# Building a Nanobody Interface on MurE, Mutant by Mutant

The surface covered by this nanobody is a mixed one. It joins the start of the target chain to a helix and to the chain's tail, with greasy leucine, isoleucine and valine side chains lying among lysine, arginine, histidine and acidic groups. The target is UDP-N-acetylmuramoylalanyl-D-glutamate--2,6-diaminopimelate ligase (MurE) from *Haemophilus influenzae*, a bacterial enzyme of cell-wall synthesis; the sequence shown may be only one of its domains.

Target: MKKLTALFNLPELKNDIELHNMVLDSRKVKAGDLFVAIKGHQVDGNQFIDSALHSGASAVVSETELSSEHLTVAFIRNVPVVKYYQLARHLSSLADVFMIRPLKI

Starting nanobody: QVQLQESGGGLVQPGGSLRLSCAASGSISRISIVGWYRQVPGKERELVATIVGEDNANFADSARGRFTISRGNAKNTVYLQMNNLKPEDTAVYYCWSFSFTPTGEETWGQGTQVTVSS

The predicted pose of the binder on its target:
């Protein structure tokens, strides 16, 4: 499991979140998942953040077009939403981090 | 800006061991994700192991049970201990780090050759 603050090098959160998987399809979100909201070729994944929260996403990382000196974290329904500039550029690196597993299940 | 330097590669017989080191230097950064990729000529780099935060170690299936990854005490150093090495482990091994910061910093080392041959 991977901590949200370790993945995004965030300042310590009051209640850090442990994540098992990342998911880009809001219909497949389960508890323990990081929902990754990026602009797709035909659909903007940011439109489905509310659906992902209702499905039980433990955290969201959302692509933003606004550059910033600091990462911003919003809370929606008490779930942290990390806003990350040009997230799509780093999607393969993020996916690689989740695809390999610890020695134990 | 962070700079990564690998060391510890070399020639080893099948069944042998090597310990790779990755030392980070340069500008101060928060290095939360460090990994090792390897590349055989003519193929794409493949992720072998990561350490996320202090102690979350993860491995590709090809490395599972044979390799371990750890951070050095009080240093920006990461070690890849490779045991029971096989000829198919022969590759250039690259240290890699990534920080999901506002600018998204990805850094690669220069690579160290590991050759497993009888």
């Amino acid at each position: 499991m991977k901590k949200l603050t370790a993945l995004f090098n965030l300042p310590e959160l009051k209640n850090d979140i442990e994540l098992h998987n990342m998911v880009l399809d809001s219909r497949k979100v389960k508890a323990g998942d990081l929902f990754v909201a990026i602009k797709g070729h035909q659909v903007d994944g940011n439109q489905f953040i509310d659906s992902a929260l209702h499905s039980g996403a433990s955290a969201v990382v959302s692509e933003t077009e606004l550059s910033s000196e600091h990462l911003t974290v919003a809370f929606i329904r008490n779930v942290p939403v990390v806003k990350y500039y040009q997230l799509a550029r780093h999607l393969s690196s993020l996916a690689d981090v989740f695809m390999i597993r610890p020695l134990k299940i | 800006q962070v700079q990564l330097q690998e060391s510890g590669g070399g020639l080893v017989q099948p069944g042998g061991s090597l310990r790779l080191s990755c030392a980070a230097s340069g500008s101060i950064s928060r290095i939360s994700i460090v990994g090792w990729y390897r590349q055989v000529p003519g193929k794409e780099r493949e992720l072998v192991a990561t350490i996320v935060g202090e102690d979350n170690a993860n491995f590709a299936d090809s490395a599972r049970g044979r390799f371990t990854i750890s951070r050095g005490n009080a240093k920006n150093t990461v070690y890849l201990q490779m045991n029971n090495l096989k000829p198919e482990d022969t590759a250039v091994y690259y240290c890699w780090s990534f920080s999901f910061t506002p600018t998204g910093e990805e850094t690669w080392g220069q690579g160290t050759q590991v050759t497993v041959s009888s």

Both chains are numbered sequentially from their first residue, not by an antibody scheme. Structures and binding outcomes alike were computed, not measured, so experiments could disagree with them.

In the starting model, the nanobody's CDR2 lay along the target's tail. Its Asn58 hydrogen-bonded target Lys2, while its Phe59 paired backbone to backbone with target Arg101 and packed on target Leu103. In CDR3, Phe98 sat on target His90, Phe100 filled a greasy area around target Leu7, Phe8, Tyr84 and Leu94, Pro102 rested on the target loop from Ser68 to Leu71, and Glu106 hydrogen-bonded target Ser93. Each mutant below was compared with the template, meaning the best design up to that point.

## 1. N58L

The mutation N58L, in CDR2, left predicted binding essentially unchanged, and the template was kept. Asn58 had hydrogen-bonded target Lys2 and packed on Ile100, Arg101 and Pro102. Leu58 lost the hydrogen bond but packed on target Lys2, Ala6, Ile100 and Pro102. The modelled pose also shifted. Greasy contact may have roughly offset the lost polar one.

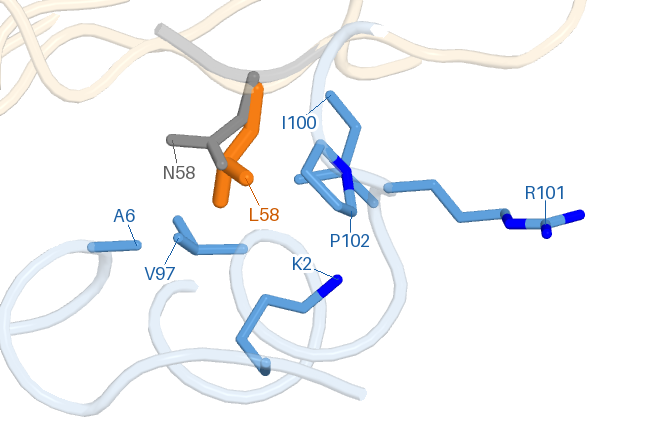
N58L, with the old side chain in gray, the new one in orange and target residues, including Lys2, Ala6 and Ile100, in blue; the old binder is laid onto the new pose. Here and below, any dashes link polar atoms that lie close in one sampled model; the text counts only contacts that most of the models share.

## 2. T103R

The CDR3 mutation T103R is expected to enhance affinity, and this mutant became the template. Thr103 had no steady contact with the target, and Arg103 only grazed target His90. The mutation added a long, positively charged side chain at the rim, but the modelled contacts are too slight to explain the gain.

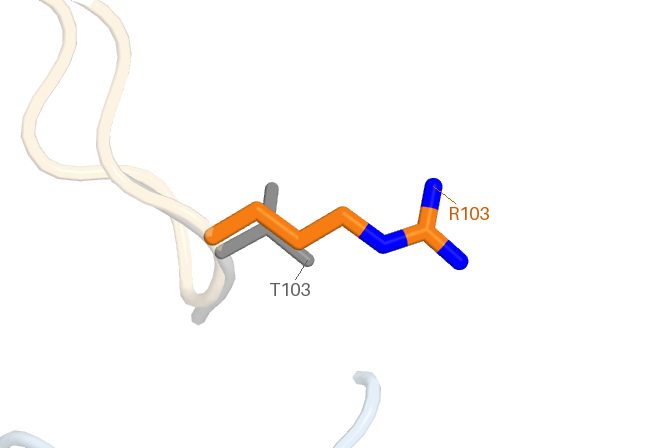
T103R, with no target residue close enough to be drawn.

## 3. N58E and F100K

Mutations N58E in CDR2 and F100K in CDR3 were made together. The pair is expected to enhance affinity greatly, and it was carried into the template. Asn58 had hydrogen-bonded target Lys2; Glu58 formed a salt bridge with it and packed on target Ile100, Arg101 and Pro102. Phe100 had packed on target Leu7, Phe8, Tyr84 and Leu94. Lys100 kept Leu7 and Phe8, added Asn9, and hydrogen-bonded the backbone of target Thr5 through its side chain. Its own backbone also paired with that of Asn9. Opposite charges meeting at Lys2 probably helped, but the pose shifted and the two contributions cannot be separated here.

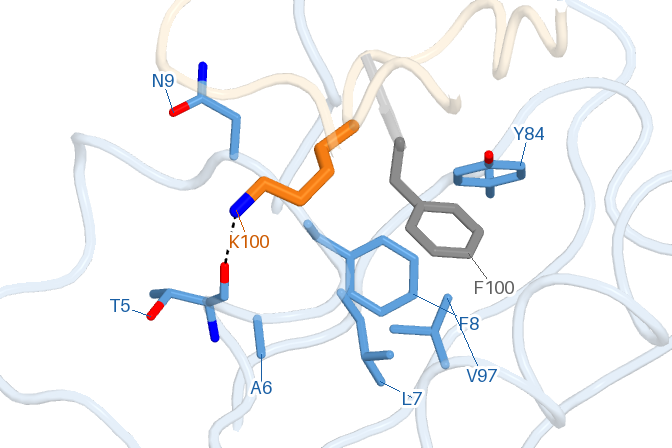
F100K, with target residues including Thr5, Leu7, Phe8 and Asn9.

## 4. A57T and S99K

This mutant combined A57T in CDR2 with S99K in CDR3. Predicted binding was unchanged, so the template stayed as it was. Ala57 had lightly touched target Pro102 and Leu103, and Thr57 touched only Pro102. Neither Ser99 nor Lys99 had a steady contact with the target. Both sites appear to lie at the margin of the interface, which would fit the flat result.

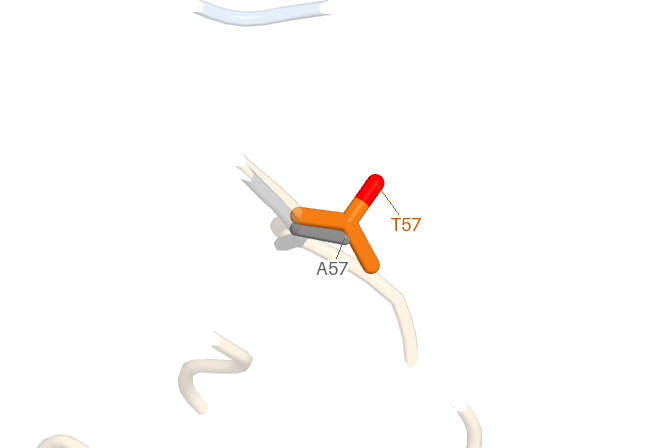
A57T, with no target residue close enough to be drawn.

## 5. F98R and G104S

With F98R and G104S, both in CDR3, predicted binding was reduced, and the template was retained. Phe98 had packed on target His90 and Leu94. Arg98 instead hydrogen-bonded Tyr84 and the backbone of Leu7. Ser104 kept the backbone hydrogen bond to target His90 that Gly104 had made, and added contacts with Tyr84 and Tyr85. Elsewhere, Lys100 lost its hydrogen bond to the backbone of target Thr5. Placing a charge where an aromatic ring had met Leu94 may have cost more than the new hydrogen bonds returned.

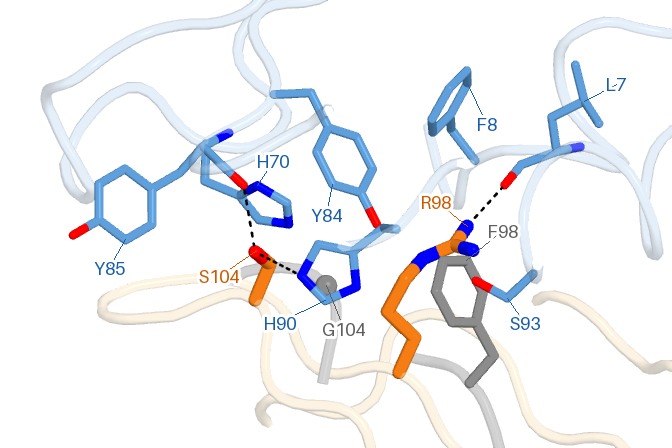
F98R and G104S, with target residues including Leu7, Tyr84, Tyr85 and His90.

## 6. P102D and G104R

The paired CDR3 mutations P102D and G104R are expected to reduce affinity severely, so neither was adopted. Pro102 had packed on target His70 and Leu71 and paired backbone to backbone with Tyr85; Asp102 made only glancing contacts. Gly104 had hydrogen-bonded target His90 through its backbone, whereas Arg104 had no steady contact. The likeliest reason is the loss of anchoring at both sites, though the shifted pose prevents dividing the blame.

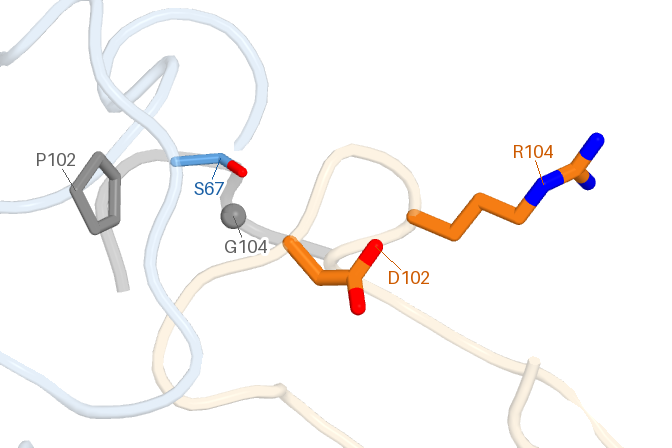
P102D and G104R, with target Ser67 and the old binder laid onto the new pose.

## 7. A57T

The single CDR2 mutation A57T left predicted binding unchanged, and the template stood. Both Ala57 and Thr57 touched target Pro102 and Leu103 only lightly. The small polar addition seems to have met too little of the target to matter.

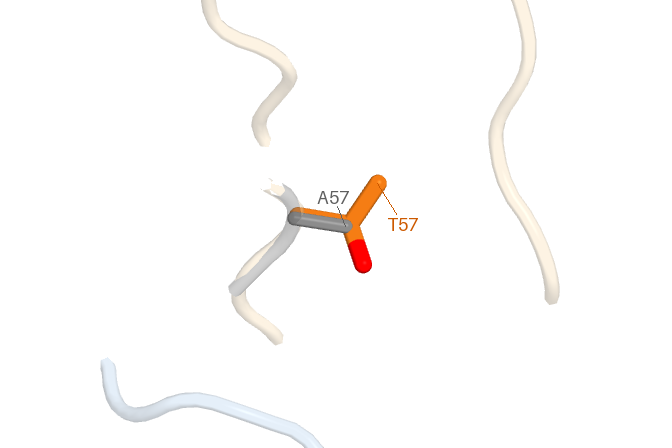
A57T on its own, with no target residue close enough to be drawn.

## 8. K100R and E106P

Together, K100R and E106P in CDR3 are expected to reduce affinity severely; the template was not altered. Lys100 had held the backbones of target Thr5 and Asn9 and packed on Leu7, Phe8 and Asn9. Arg100 merely brushed target Ser68 and Glu69. Glu106 had hydrogen-bonded target His90 and Ser93, while Pro106 only packed on His90. Arginine kept the positive charge but is larger than lysine, so charge alone evidently did not preserve this site. The shares of the two mutations remain unknown.

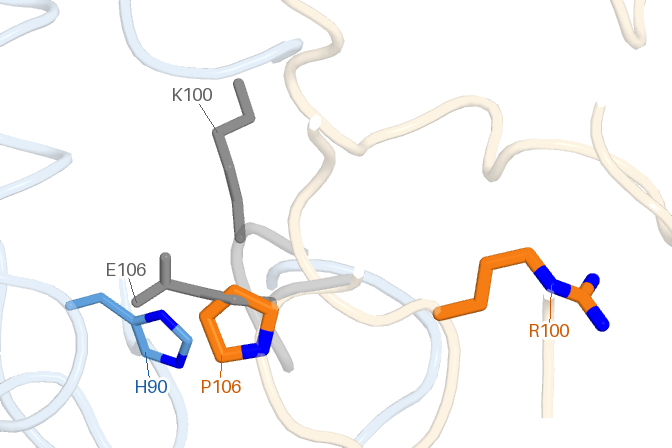
K100R and E106P, with target His90 and the old binder laid onto the new pose.

## 9. E58Y and F98W

E58Y in CDR2 was joined with F98W in CDR3. Predicted binding was reduced, and the template remained in place. Tyr58 still packed on target Ile100, Arg101 and Pro102, and reached Ala6, but the salt bridge to Lys2 was gone. Trp98 packed more widely than Phe98 had, on target His90, Ser93, Leu94 and Val97, and hydrogen-bonded Tyr84. The uncharged ring of Tyr58 could not replace the ion pair, which may explain the loss despite the added contacts.

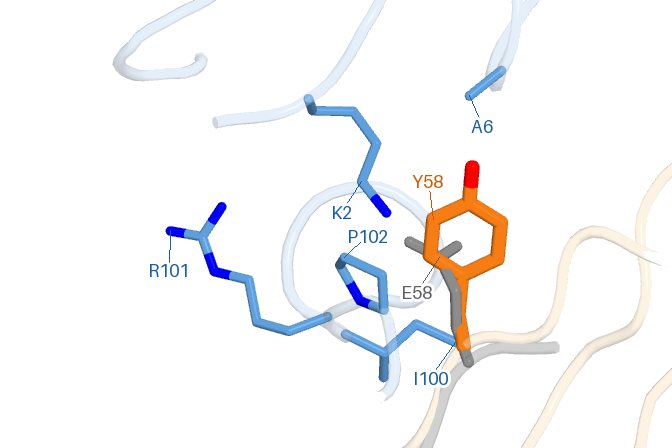
E58Y, with target Lys2, Ala6, Ile100, Arg101 and Pro102.

## 10. S99G

The CDR3 mutation S99G is expected to reduce affinity, and it was not kept. Ser99 had no steady contact to lose, and Gly99 faintly touched target Leu7 and Tyr84. The change showed up next door instead: Lys100 no longer packed on target Leu7, and Ile31 left Asn9. Glycine is more flexible than serine, so the loop may have held its neighbors less firmly.

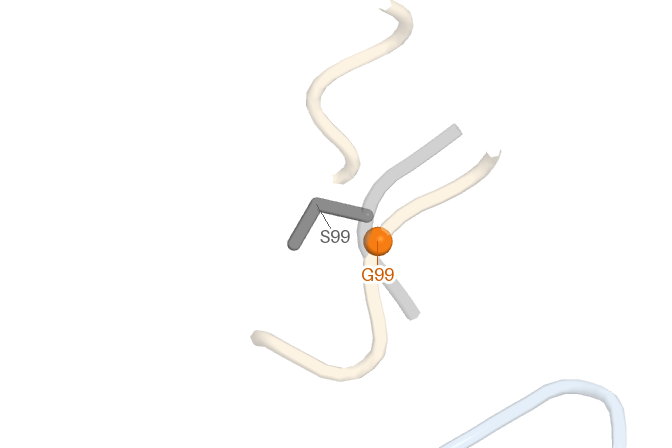
S99G, with no target residue close enough to be drawn.

## 11. I31S and F59L

I31S in CDR1 and F59L in CDR2 formed the next mutant. Affinity is expected to fall severely, and the template was unchanged. Ile31 had packed on target Asn9, which Ser31 only skimmed. Leu59 kept the backbone pairing with target Arg101 but lost the packing Phe59 had made on Leu103. Both mutations removed greasy bulk, a plausible shared cause, though neither was isolated.

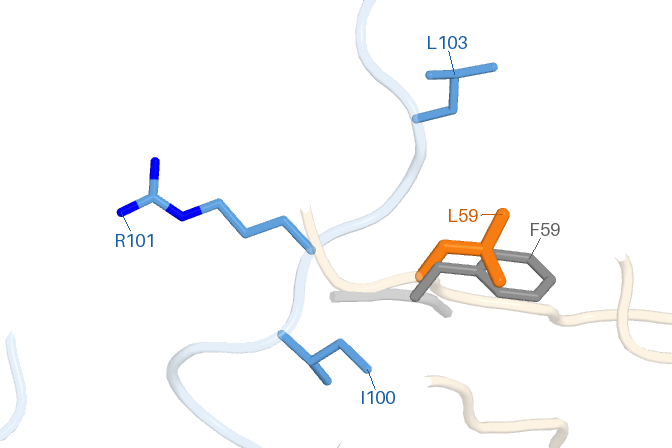
F59L, with target Ile100, Arg101 and Leu103.

## 12. F98L and P102M

Predicted binding was reduced when F98L and P102M were combined in CDR3, and the template was held. Leu98 still packed on target His90 and Leu94, as Phe98 had. Met102, however, lost the packing on target His70 and Leu71 and the backbone pairing with Tyr85. Lys100 also lost its hydrogen bond to the backbone of Thr5. The contacts point toward position 102, but the pair leaves that unproven.

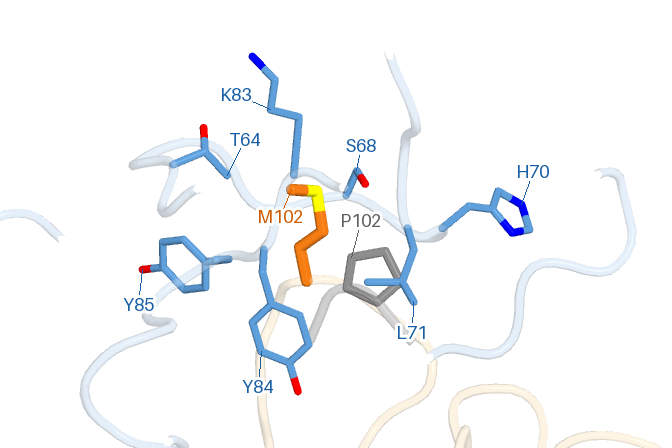
P102M, with target residues including His70, Leu71 and Tyr85.

## 13. P102V and G104Q

For the CDR3 pair P102V and G104Q, predicted binding was unchanged, so the template was not replaced. Val102 barely met target His70 and lost the pairing with Tyr85. Gln104 packed on target His70, Tyr84, Tyr85 and His90, and its side chain hydrogen-bonded the backbone of Tyr85. These new contacts may have compensated for those lost at 102 and around Lys100.

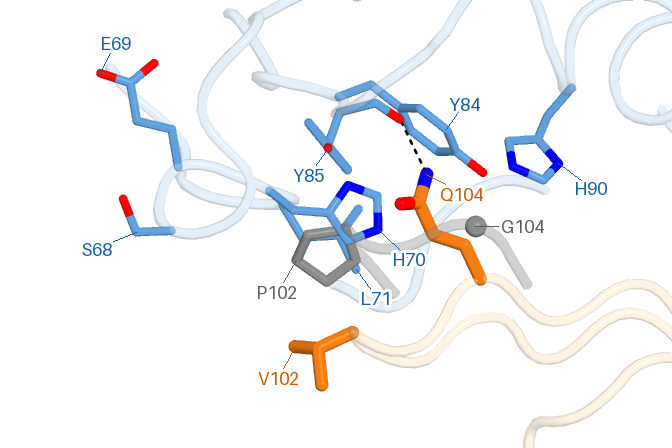
P102V and G104Q, with target residues including His70, Tyr84, Tyr85 and His90.

## 14. T50Y and F59Y

The CDR2 mutations T50Y and F59Y together are expected to reduce affinity severely, and the template was left alone. Thr50 had only grazed target Ile100; Tyr50 hydrogen-bonded Lys2 and packed on Val97 and Ile100. Tyr59, by contrast, lost both the backbone pairing with target Arg101 and the packing on Leu103. Glu58 also lost its packing on Ile100 and Arg101. Crowding by the larger Tyr50 is one possible reason.

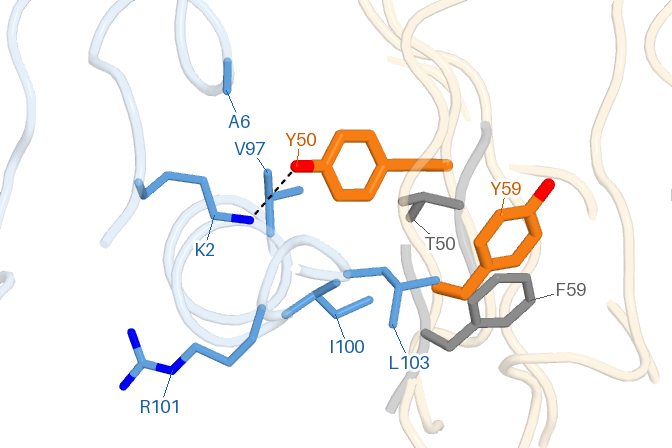
T50Y and F59Y, with target residues including Lys2, Ile100, Arg101 and Leu103.

## 15. E58R

Mutation E58R, made alone in CDR2, is expected to reduce affinity; the template was preserved. Arg58 packed on target Ile100, Arg101 and Pro102, just as Glu58 had, but lost the salt bridge with Lys2. Reversing the charge beside target Lys2 and Arg101 probably replaced attraction with repulsion.

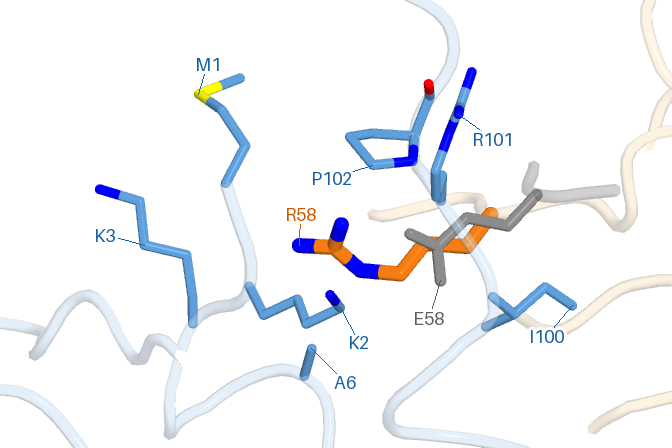
E58R, with target residues including Lys2, Ile100, Arg101 and Pro102.

## 16. F59Y and W96R

Combining F59Y in CDR2 with W96R in CDR3 reduced predicted binding severely, so the template stayed. Phe59 had paired with target Arg101 and packed on Leu103, and Trp96 had packed on Val97. The model could not place either new side chain reliably, so the detailed cause is unclear. Swapping a greasy ring for a charge beside Val97 may have contributed.

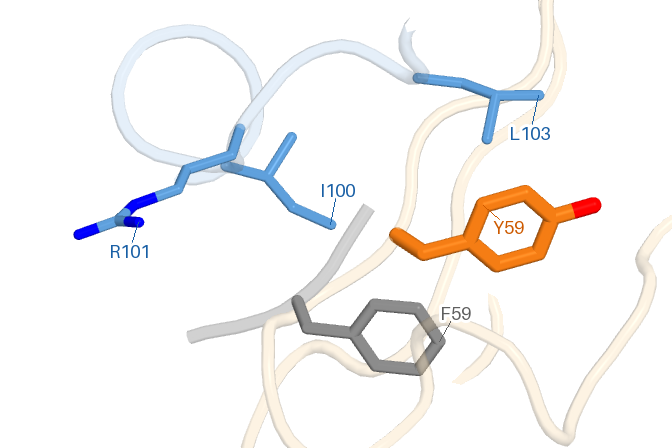
F59Y, with target Ile100, Arg101 and Leu103.

## 17. F59I and R103H

With F59I in CDR2 and R103H in CDR3, predicted binding was reduced, and the template was maintained. Ile59 lost the backbone pairing with target Arg101 and the packing on Leu103. Arg103 had packed on target Glu69, while His103 only brushed Ser67, Ser68 and His90. Losing contact at both sites fits the decline, but does not show which mattered more.

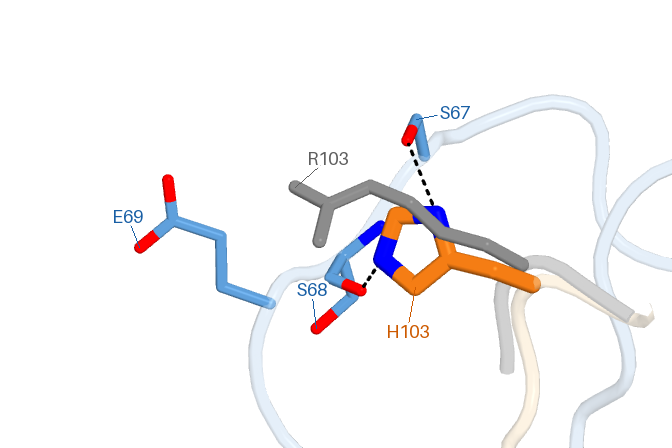
R103H, with target Ser67, Ser68 and Glu69.

## 18. F98L and S99K

The adjacent CDR3 mutations F98L and S99K are expected to enhance affinity, and together they entered the template. Leu98 kept the packing on target Leu94 but gave up His90. Lys99, like Ser99, had no steady contact with the target. Leucine's smaller greasy side chain may suit the Leu94 area, but the contacts alone do not explain the gain.

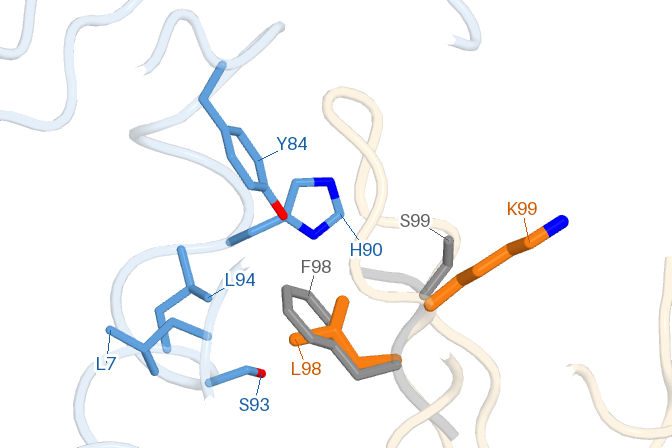
F98L and S99K, with target residues including Tyr84, His90 and Leu94.

## 19. E58Y

On this template, the CDR2 mutation E58Y reduced predicted binding and was not adopted. Tyr58 preserved the packing on target Ile100, Arg101 and Pro102, but the salt bridge with Lys2 disappeared. A new salt bridge between the nanobody's Asp61 and target Arg101 did not make up the difference. Loss of the negative charge facing Lys2 is the simplest explanation.

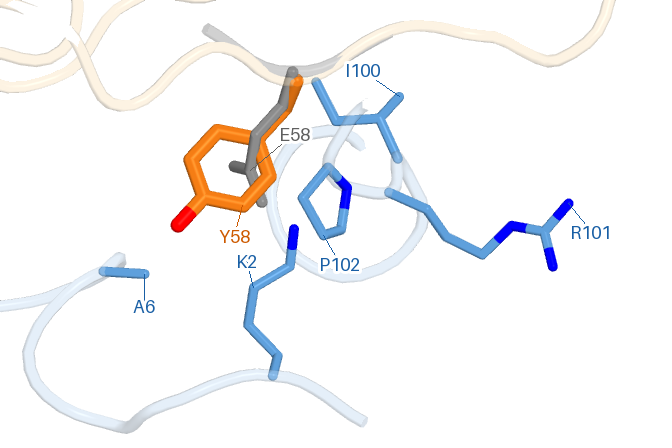
E58Y, with target Lys2, Ala6, Ile100, Arg101 and Pro102.

## The best design

The overall best was the mutant that added F98L and S99K. It also carried T103R, N58E and F100K, and its predicted affinity was far above that of the starting nanobody.

Final nanobody: QVQLQESGGGLVQPGGSLRLSCAASGSISRISIVGWYRQVPGKERELVATIVGEDNAEFADSARGRFTISRGNAKNTVYLQMNNLKPEDTAVYYCWSLKKTPRGEETWGQGTQVTVSS

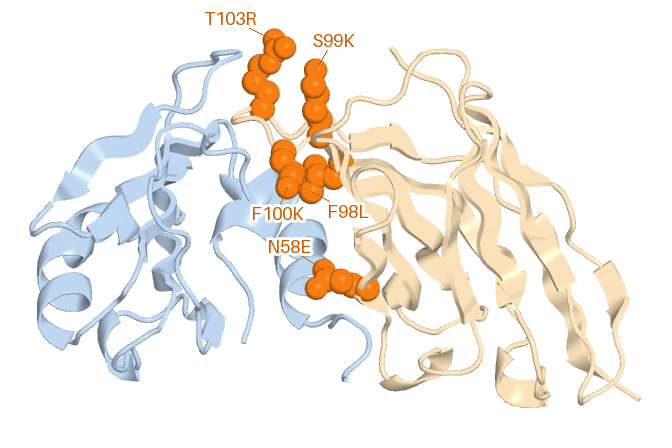
The whole final complex, with the target in pale blue, the binder in pale orange and the side chains that differ from the start as orange spheres.

## What this target wants from a binder

The predictions favor an acidic side chain at position 58, facing target Lys2 and Arg101. This is the clearest lesson: with Glu58 in place, changing it alone to arginine or tyrosine reduced predicted binding, although packing on the target's tail survived.

They also favor Lys100, which reaches the backbone of target Thr5 and packs beside Leu7, Phe8 and Asn9. Its arrival coincided with N58E and its replacement by arginine with E106P, so its own share is uncertain. Glu106, which hydrogen-bonds target His90 and Ser93, is worth keeping with the same caution.

Phe59 is best left alone. Leucine, isoleucine and tyrosine all accompanied losses, always beside a second mutation, and all lost the packing on target Leu103. Greasy side chains at 31 and 96 also look worth keeping, though neither was tested by itself.

At 98, a compact greasy residue is favored, but leucine gained only alongside S99K and lost alongside P102M. Arg103 helped when introduced alone, for reasons the contacts leave open. Pro102 is the safer choice on the target's 68 to 71 loop, although valine was tolerated when Gln104 came with it. Position 57 accepts threonine without benefit, while glycine at 99 is best avoided.